# Mutating a minibinder against a Burkholderia surface-adhesin E family protein

The target is a surface-adhesin E family protein from an unclassified Burkholderia.

Target sequence: MKRLFAPVLVSMVLVGTAHSANWQELTRGDHVRLLVDLGSMKFDSAGFVRAWVKWEYDSPQTWTENIRYKTKVVQYNIDCRGGRFDNPAGYIYRSDGTVATSWDLPSPMKSIVPDSVADVVTTGLCAGSR

Starting binder: MSEEELRRRLRRFVYGEEPSEELFEEILEFVRKNPEKAEYVVELLREFFKRGNGNIQSFLGKAAFLIVFSRKEFKERFLKALQ

Backbone model:
Amino acid sequence: MKRLFAPVLVSMVLVGTAHSANWQELTRGDHVRLLVDLGSMKFDSAGFVRAWVKWEYDSPQTWTENIRYKTKVVQYNIDCRGGRFDNPAGYIYRSDGTVATSWDLPSPMKSIVPDSVADVVTTGLCAGSR
Amino acid sequence: MSEEELRRRLRRFVYGEEPSEELFEEILEFVRKNPEKAEYVVELLREFFKRGNGNIQSFLGKAAFLIVFSRKEFKERFLKALQ
Repeated sequence: MKRLFAPVLVSMVLVGTAHSANWQELTRGDHVRLLVDLGSMKFDSAGFVRAWVKWEYDSPQTWTENIRYKTKVVQYNIDCRGGRFDNPAGYIYRSDGTVATSWDLPSPMKSIVPDSVADVVTTGLCAGSR
Repeated sequence: MSEEELRRRLRRFVYGEEPSEELFEEILEFVRKNPEKAEYVVELLREFFKRGNGNIQSFLGKAAFLIVFSRKEFKERFLKALQ
């Protein structure tokens, strides 16, 4: 039994989470599609929702002047009762799938900008609890 | 399935008397076949959400989310926000 068995490769693709990722496409624009992971989505009794949202671009984008990326995966932590959110974690991936940069740092909850991605995400994720 | 049956099955689910897997798919199918009732179903899910614990709330919240995000108007809002 060797370095040839497939299960090792599958484990790397699943990003090592305690759940199976279940990316559901939310919308598809001309250059980007937006997805959410139903597998890790969590609701709690305090009215908070946690979900990972993914932007998949057809061509590389600029994160900063020195970082090119094709995929952005951002965690939303949403206070549905208070109408605020933060992005406590995120990963920016290069075209080859390697991590260009990431963060894992809670921040103060912030207001939702009307008609932003955050506004649409929170409206949908809070639909059942609002 | 009727609206009355949907309400009855959701009640049974919240009290631990109905399995979740078939019900989830049937809620989505009900809305797919009756798109004009989407708002009614979301409101019904909200009603039961208040009574549930974390697992029940995750079930109901995911169902409501998928119903809302499947609507054309909502997809258009996302497209605008992505610009």

None of these binders was made or assayed, and all the structures and binding effects are predictions.

## Trial 1: F65Y, F69K, R77Y

Together, F65Y and F69K in binder helix 4 and R77Y in helix 5 sharply reduced predicted binding. F65 had lain against a hydrophobic patch formed by target L26, V36, L38, M41, G124 and L125. Tyrosine kept most of it but lost L38. K69 still touched target L26 and hydrogen-bonded to the backbone of E25, while Y77 traded a salt bridge with target D119 for hydrogen bonds to D119 and T123.

Placing a hydroxyl and a charge by a greasy surface may have been costly, as may losing the ion pair, but the effects could not be separated. The starting design remained the parent.

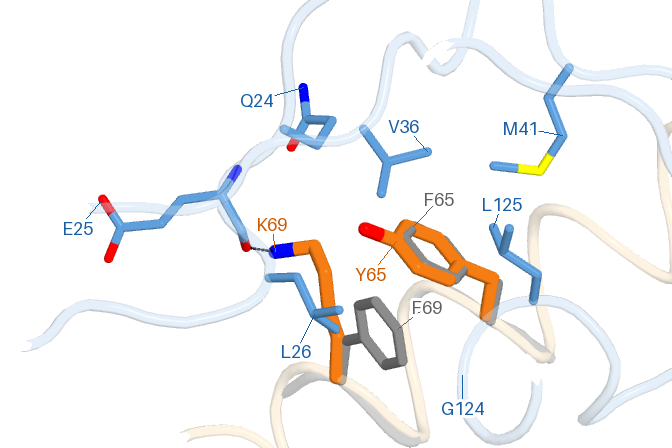
F65Y and F69K near target L26, V36, M41 and L125, with the old binder overlaid on the new pose, old side chains gray, new ones orange and target residues blue. Dashes in these pictures mark polar contacts in a single prediction; the text follows the consensus of the predictions, so the two can differ.

## Trial 2: F49R, R77M, A81E

Combining F49R in helix 3 with R77M and A81E in helix 5 gave a far poorer predicted binder. The F49 ring had rested on target F43, G128 and S129. Arginine hydrogen-bonded to the backbone of D44 and S129 but left F43 and G128. M77 could not form the salt bridge to target D119, and E81 only grazed D115 and V120, where alanine had fitted against S116 and V117.

Removing a positive charge and adding a negative one near these aspartates plausibly compounded the lost ring packing. None of the mutations was kept.

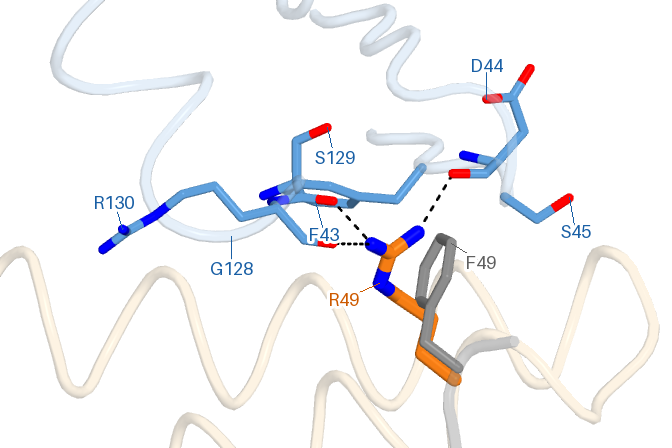
F49R near target F43, D44, G128 and S129, with the old binder overlaid on the new pose.

## Trial 3: F49Y

With F49Y alone, predicted binding was essentially unchanged. Tyrosine preserved the packing on target F43, G128 and S129 and added a hydrogen bond to the D44 backbone, while binder F74 lost contact with target G124. Either ring seemed to serve here, and the extra bond may merely have repaid the cost of taking the hydroxyl out of water. The parent kept F49.

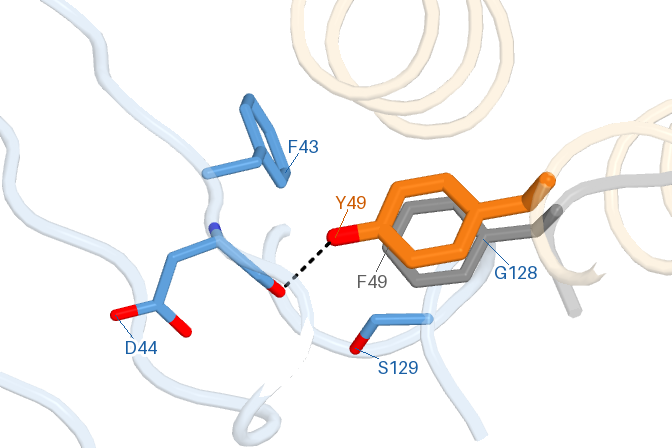
F49Y beside target F43, D44, G128 and S129.

## Trial 4: S58D

S58D, in helix 4, improved predicted binding. Serine had hydrogen-bonded to the backbone of target F43. Aspartate retained that bond and also engaged the neighboring strand residue K42, packing against it and forming a salt bridge. Elsewhere, binder Q57 gained a hydrogen bond to target S45, and binder F69 reached V120. The likeliest source of the gain was a complementary charge added without sacrificing the existing bond. This design became the parent.

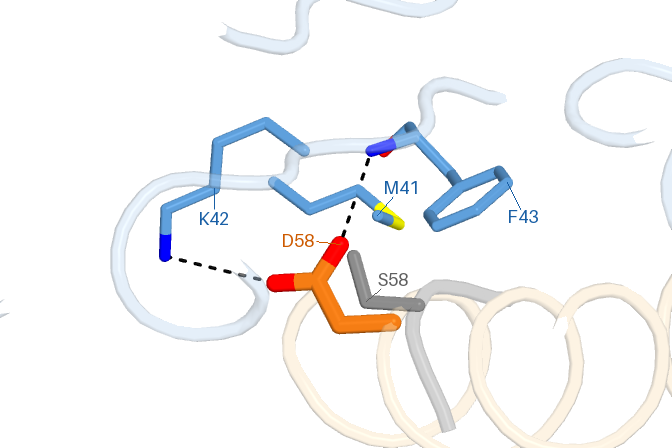
S58D beside target M41, K42 and F43.

## Trial 5: V42I

Computed binding hardly moved with V42I in helix 3. Valine had packed on target A127, whereas the larger isoleucine only brushed it, and binder F69 lost its contact with V120. The added carbon evidently found nothing useful to fill, and valine stayed.

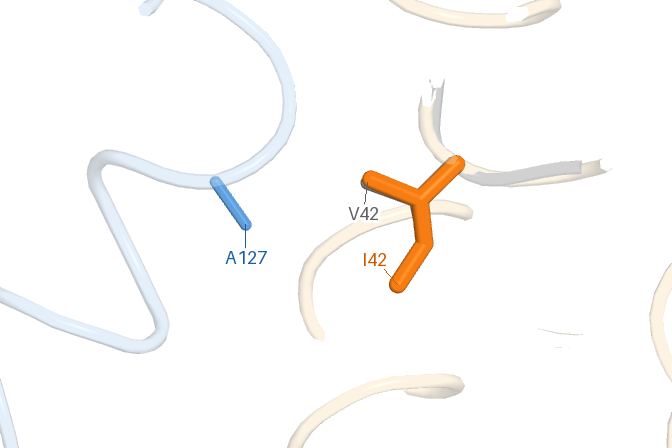
V42I beside target A127.

## Trial 6: F78V

The helix 5 mutation F78V outperformed the parent in silico. Phenylalanine had spread across target L26, T27, L34, V120 and V121, where the strands meet a helix. Valine touched only T27 and V120. Binder A81 gained contact with V120 as binder F69 lost it.

A smaller footprint does not by itself explain an improvement. Possibly the ring had been too bulky for helix 5 to settle comfortably against the target. F78V was carried forward.

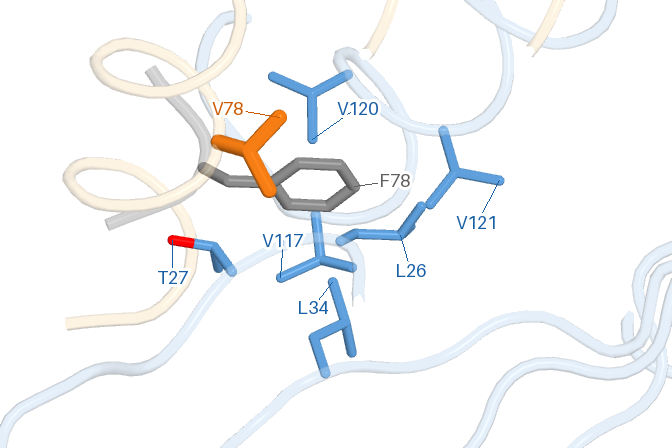
F78V among target L26, T27, L34, V120 and V121.

## Trial 7: L28M

L28M, in helix 2, left predicted binding about where it was. Neither leucine nor methionine made a lasting contact with the target, so little effect was to be expected from this conservative exchange. Binder V42 slipped off target A127 without evident cost. The mutation was not retained.

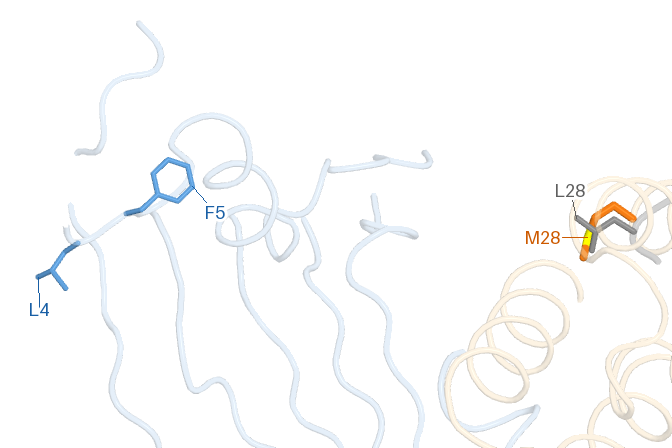
L28M with target L4 and F5.

## Trial 8: E29M, R46I, F69M

A design carrying E29M in helix 2, R46I in helix 3 and F69M in helix 4 performed much like the parent in silico. Position 29 stayed off the interface. R46 had hydrogen-bonded to the backbone of target A127 and packed on G128 and R130, bringing like charges close. Isoleucine gave up both the bond and the likely repulsion while packing on the same stretch. M69 kept the contacts with target L26 and G124 and added V120.

Both interface positions appeared to accept other side chains with nonpolar bulk, although gains and losses could have canceled. The parent stood.

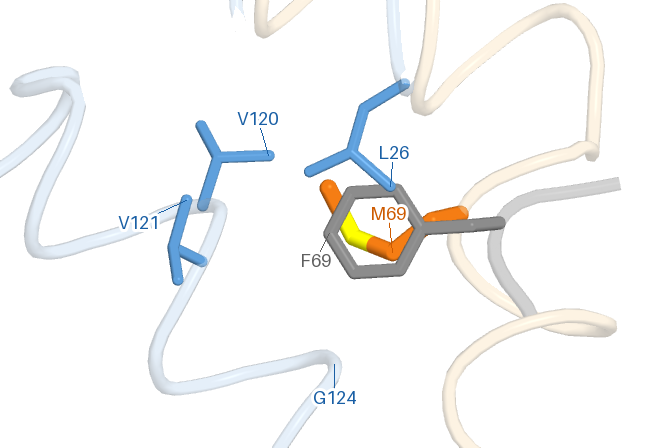
F69M among target L26, V120, V121 and G124.

## Trial 9: V78P

Computed binding went down with V78P. Proline touched target T27 and V120 just as valine had, but binder R77 and A81 both lost their packing on V120. Proline lacks the amide hydrogen needed for helical hydrogen bonding, so it probably distorted helix 5 and displaced its neighbors. A compact residue seemed useful here only if it preserved the helix, and V78 was kept.

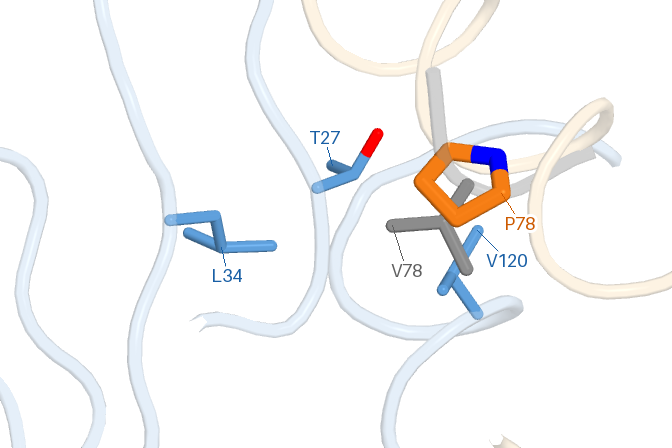
V78P near target T27, L34 and V120.

## Trial 10: R46P

R46P was expected to reduce affinity severely. Proline held none of the arginine's contacts with target A127, G128 and R130. The loss spread along helix 3, with binder V42 leaving A127 and binder F49 leaving F43 and G128. Since isoleucine had been tolerated here in trial 8, albeit alongside other mutations, a disrupted helix was a likelier cause than the missing charge or hydrogen bond. The mutation was discarded.

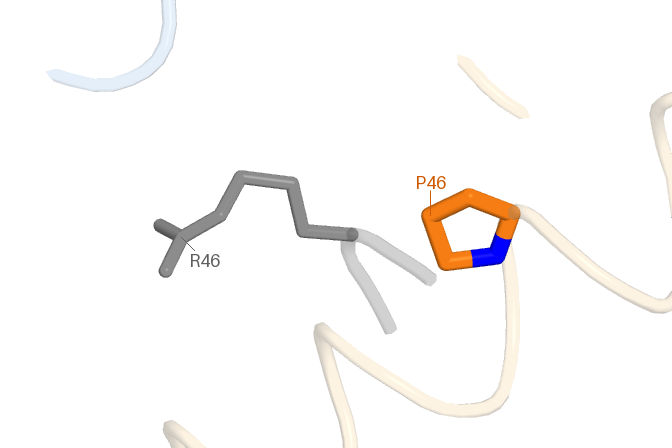
R46P, with the old binder overlaid on the new pose and no target residue near enough to draw.

## Trial 11: F74L

F74L, in helix 5, made no appreciable difference to predicted binding. Leucine covered target V120 and T123 as the ring had. Binder V68 picked up A127 and binder F69 picked up V120 and V121, while binder A81 lost V120. This face of the target helix apparently needed hydrophobic cover more than an aromatic ring. F74 remained in the parent.

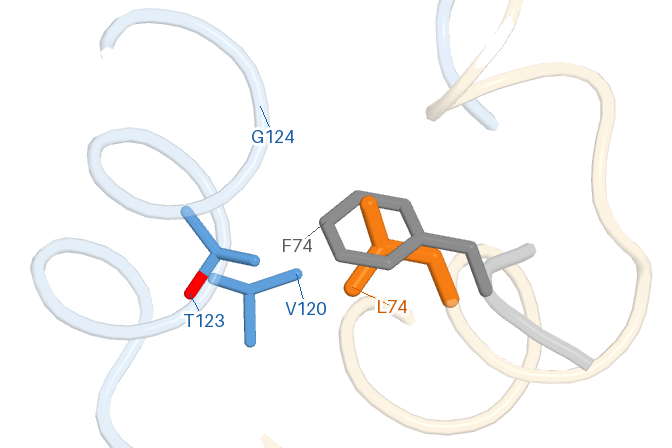
F74L against target V120, T123 and G124.

## Trial 12: K75Q

K75Q, also in helix 5, yielded a better predicted binder. Lysine had only skimmed the target strand at L26 and T27. Glutamine packed on T27 and hydrogen-bonded to both T27 and the L26 backbone. Its neutral amide can donate and accept hydrogen bonds, which probably suited this strand better than a long, charged side chain did. Binder L79 also came onto T27, although F65 lost target L38 and R77 lost V120. Q75 joined D58 and V78 in the parent.

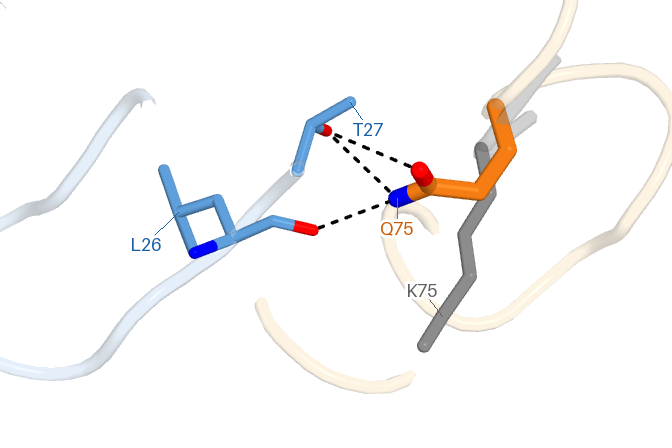
K75Q beside target L26 and T27.

## Trial 13: F65A, V68M, L79R

Predicted binding improved when F65A and V68M in helix 4 were combined with L79R in helix 5. F65 had contacted target L26, V36, M41, G124 and L125, of which alanine kept only L125. Methionine extended the reach of position 68 from G124 to A127, while R79 only grazed T27, R28 and G29, where leucine had packed on T27. Binder F69 gained L125 and binder F74 gained G124, but Q75 lost its hydrogen bonds.

Removing the ring may have let the neighboring side chains close in on the target helix, recalling F78V. No mutation could be credited individually, and all three entered the parent.

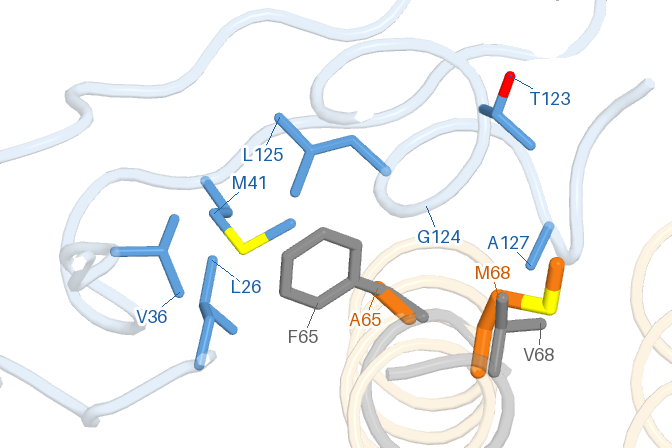
F65A and V68M near target L26, M41, G124, L125 and A127.

## Trial 14: K62R

The helix 4 substitution K62R was neutral for predicted binding. Lysine had hydrogen-bonded to the backbone of target L38 and packed on L38 and M41. Arginine kept these contacts and added backbone bonds to G39 and M41, but it also brought its positive charge near target K42. That repulsion may have offset the new bonds, and lysine was retained.

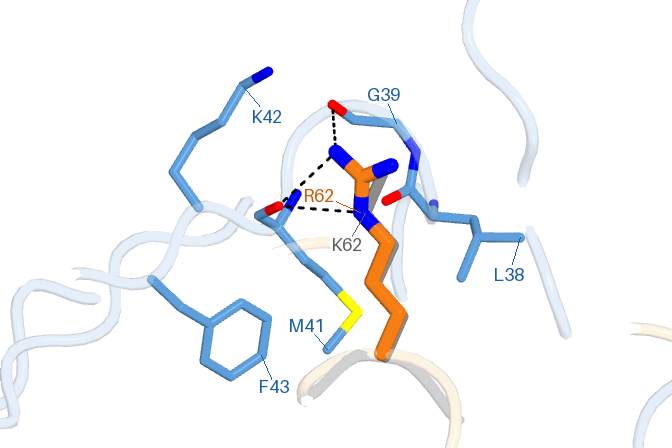
K62R beside target L38, G39, M41 and K42.

## Trial 15: V42W, K62L, M68Y

With V42W in helix 3 and K62L and M68Y in helix 4, the design underperformed badly in silico. W42 still packed on target A127 and now hydrogen-bonded to its backbone, while binder R46 switched its own bond from A127 to R130. L62 kept the packing on target L38 and M41 but could not bond to the L38 backbone. Y68 shifted from G124 to T123 while staying on A127. Binder A64 also lost A127, and Q57 lost a hydrogen bond to target S45.

The large rings may have crowded A127, and losing the lysine's bond may have added to the cost. The parent was unchanged.

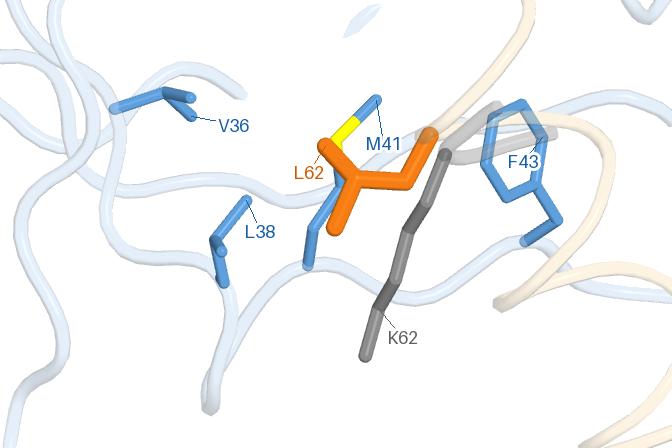
K62L near target V36, L38, M41 and F43.

## Trial 16: L66N, F74Y, A81Q

L66N in helix 4, together with F74Y and A81Q in helix 5, lowered computed binding. Leucine had packed on target Q24 and L38, whereas asparagine made only glancing contact with L38 and M41. Y74 kept its packing and hydrogen-bonded to the V120 backbone. Q81 added contacts with target D115 and S116, including a bond to the D115 backbone.

Elsewhere, binder D58 lost its salt bridge to target K42, and Q57 lost its hydrogen bonds to S45. These losses, with the weaker hydrophobic contact at position 66, may have outweighed the new bonds, though the responsible mutation was unclear. The set was dropped.

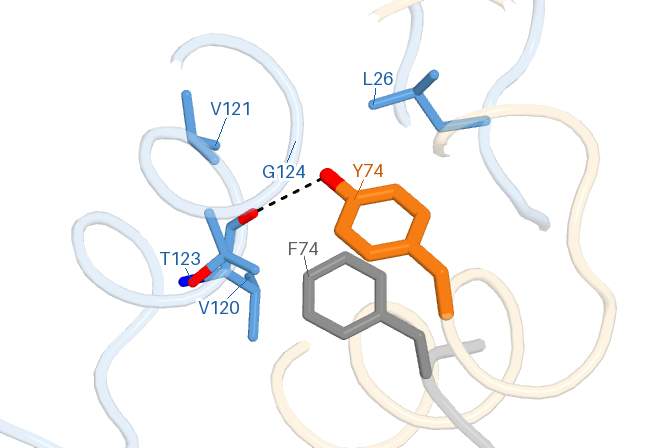
F74Y near target L26, V120, V121, T123 and G124.

## The final design

The best design was that of trial 13, carrying S58D, F65A, V68M, K75Q, F78V and L79R. It was a far better predicted binder than the start, with a confidently modelled interface.

Final binder: MSEEELRRRLRRFVYGEEPSEELFEEILEFVRKNPEKAEYVVELLREFFKRGNGNIQDFLGKAAALIMFSRKEFQERVRKALQ

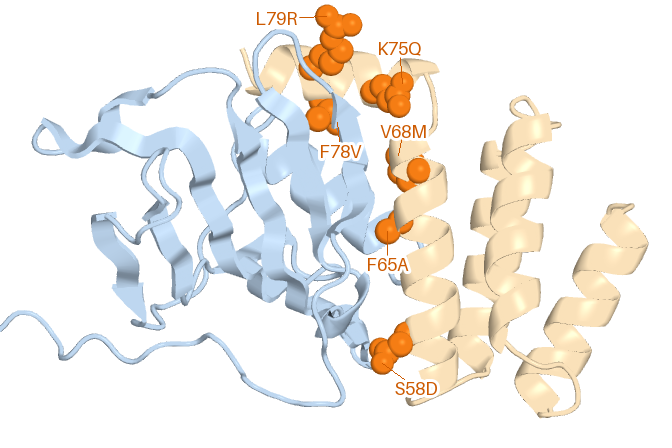
The final complex, with the target pale blue, the binder pale orange and side chains that differ from the start as orange spheres.

## What this target wants

The predictions favor well-fitted hydrophobic cover over the target helix from V117 to A127 and the adjoining strands. Binder positions 68, 69 and 74 supply much of it with methionine, phenylalanine or, at 74, leucine, flanked by V42, L66, A81 and L82. More bulk is not always preferred: valine beat phenylalanine at 78, and alanine at 65 was part of an improved combination. An aromatic ring at binder position 49 suits target F43 and G128.

Around this core, the models favor aspartate at binder position 58 for target K42 and the F43 backbone, and lysine or arginine at 62 for the L38 backbone. Glutamine is preferred to lysine at 75, although its hydrogen bonds did not persist. Binder R77 seems worth keeping opposite target D119, though it was only ever replaced in combinations.

The predictions argue against proline at helical positions 46 and 78 and, less certainly, against large rings crowding target A127 or polar replacements on the binder's hydrophobic face. Extra hydrogen bonds often brought no predicted gain, whereas the improved single mutants S58D and K75Q added polar contacts while keeping the core largely intact.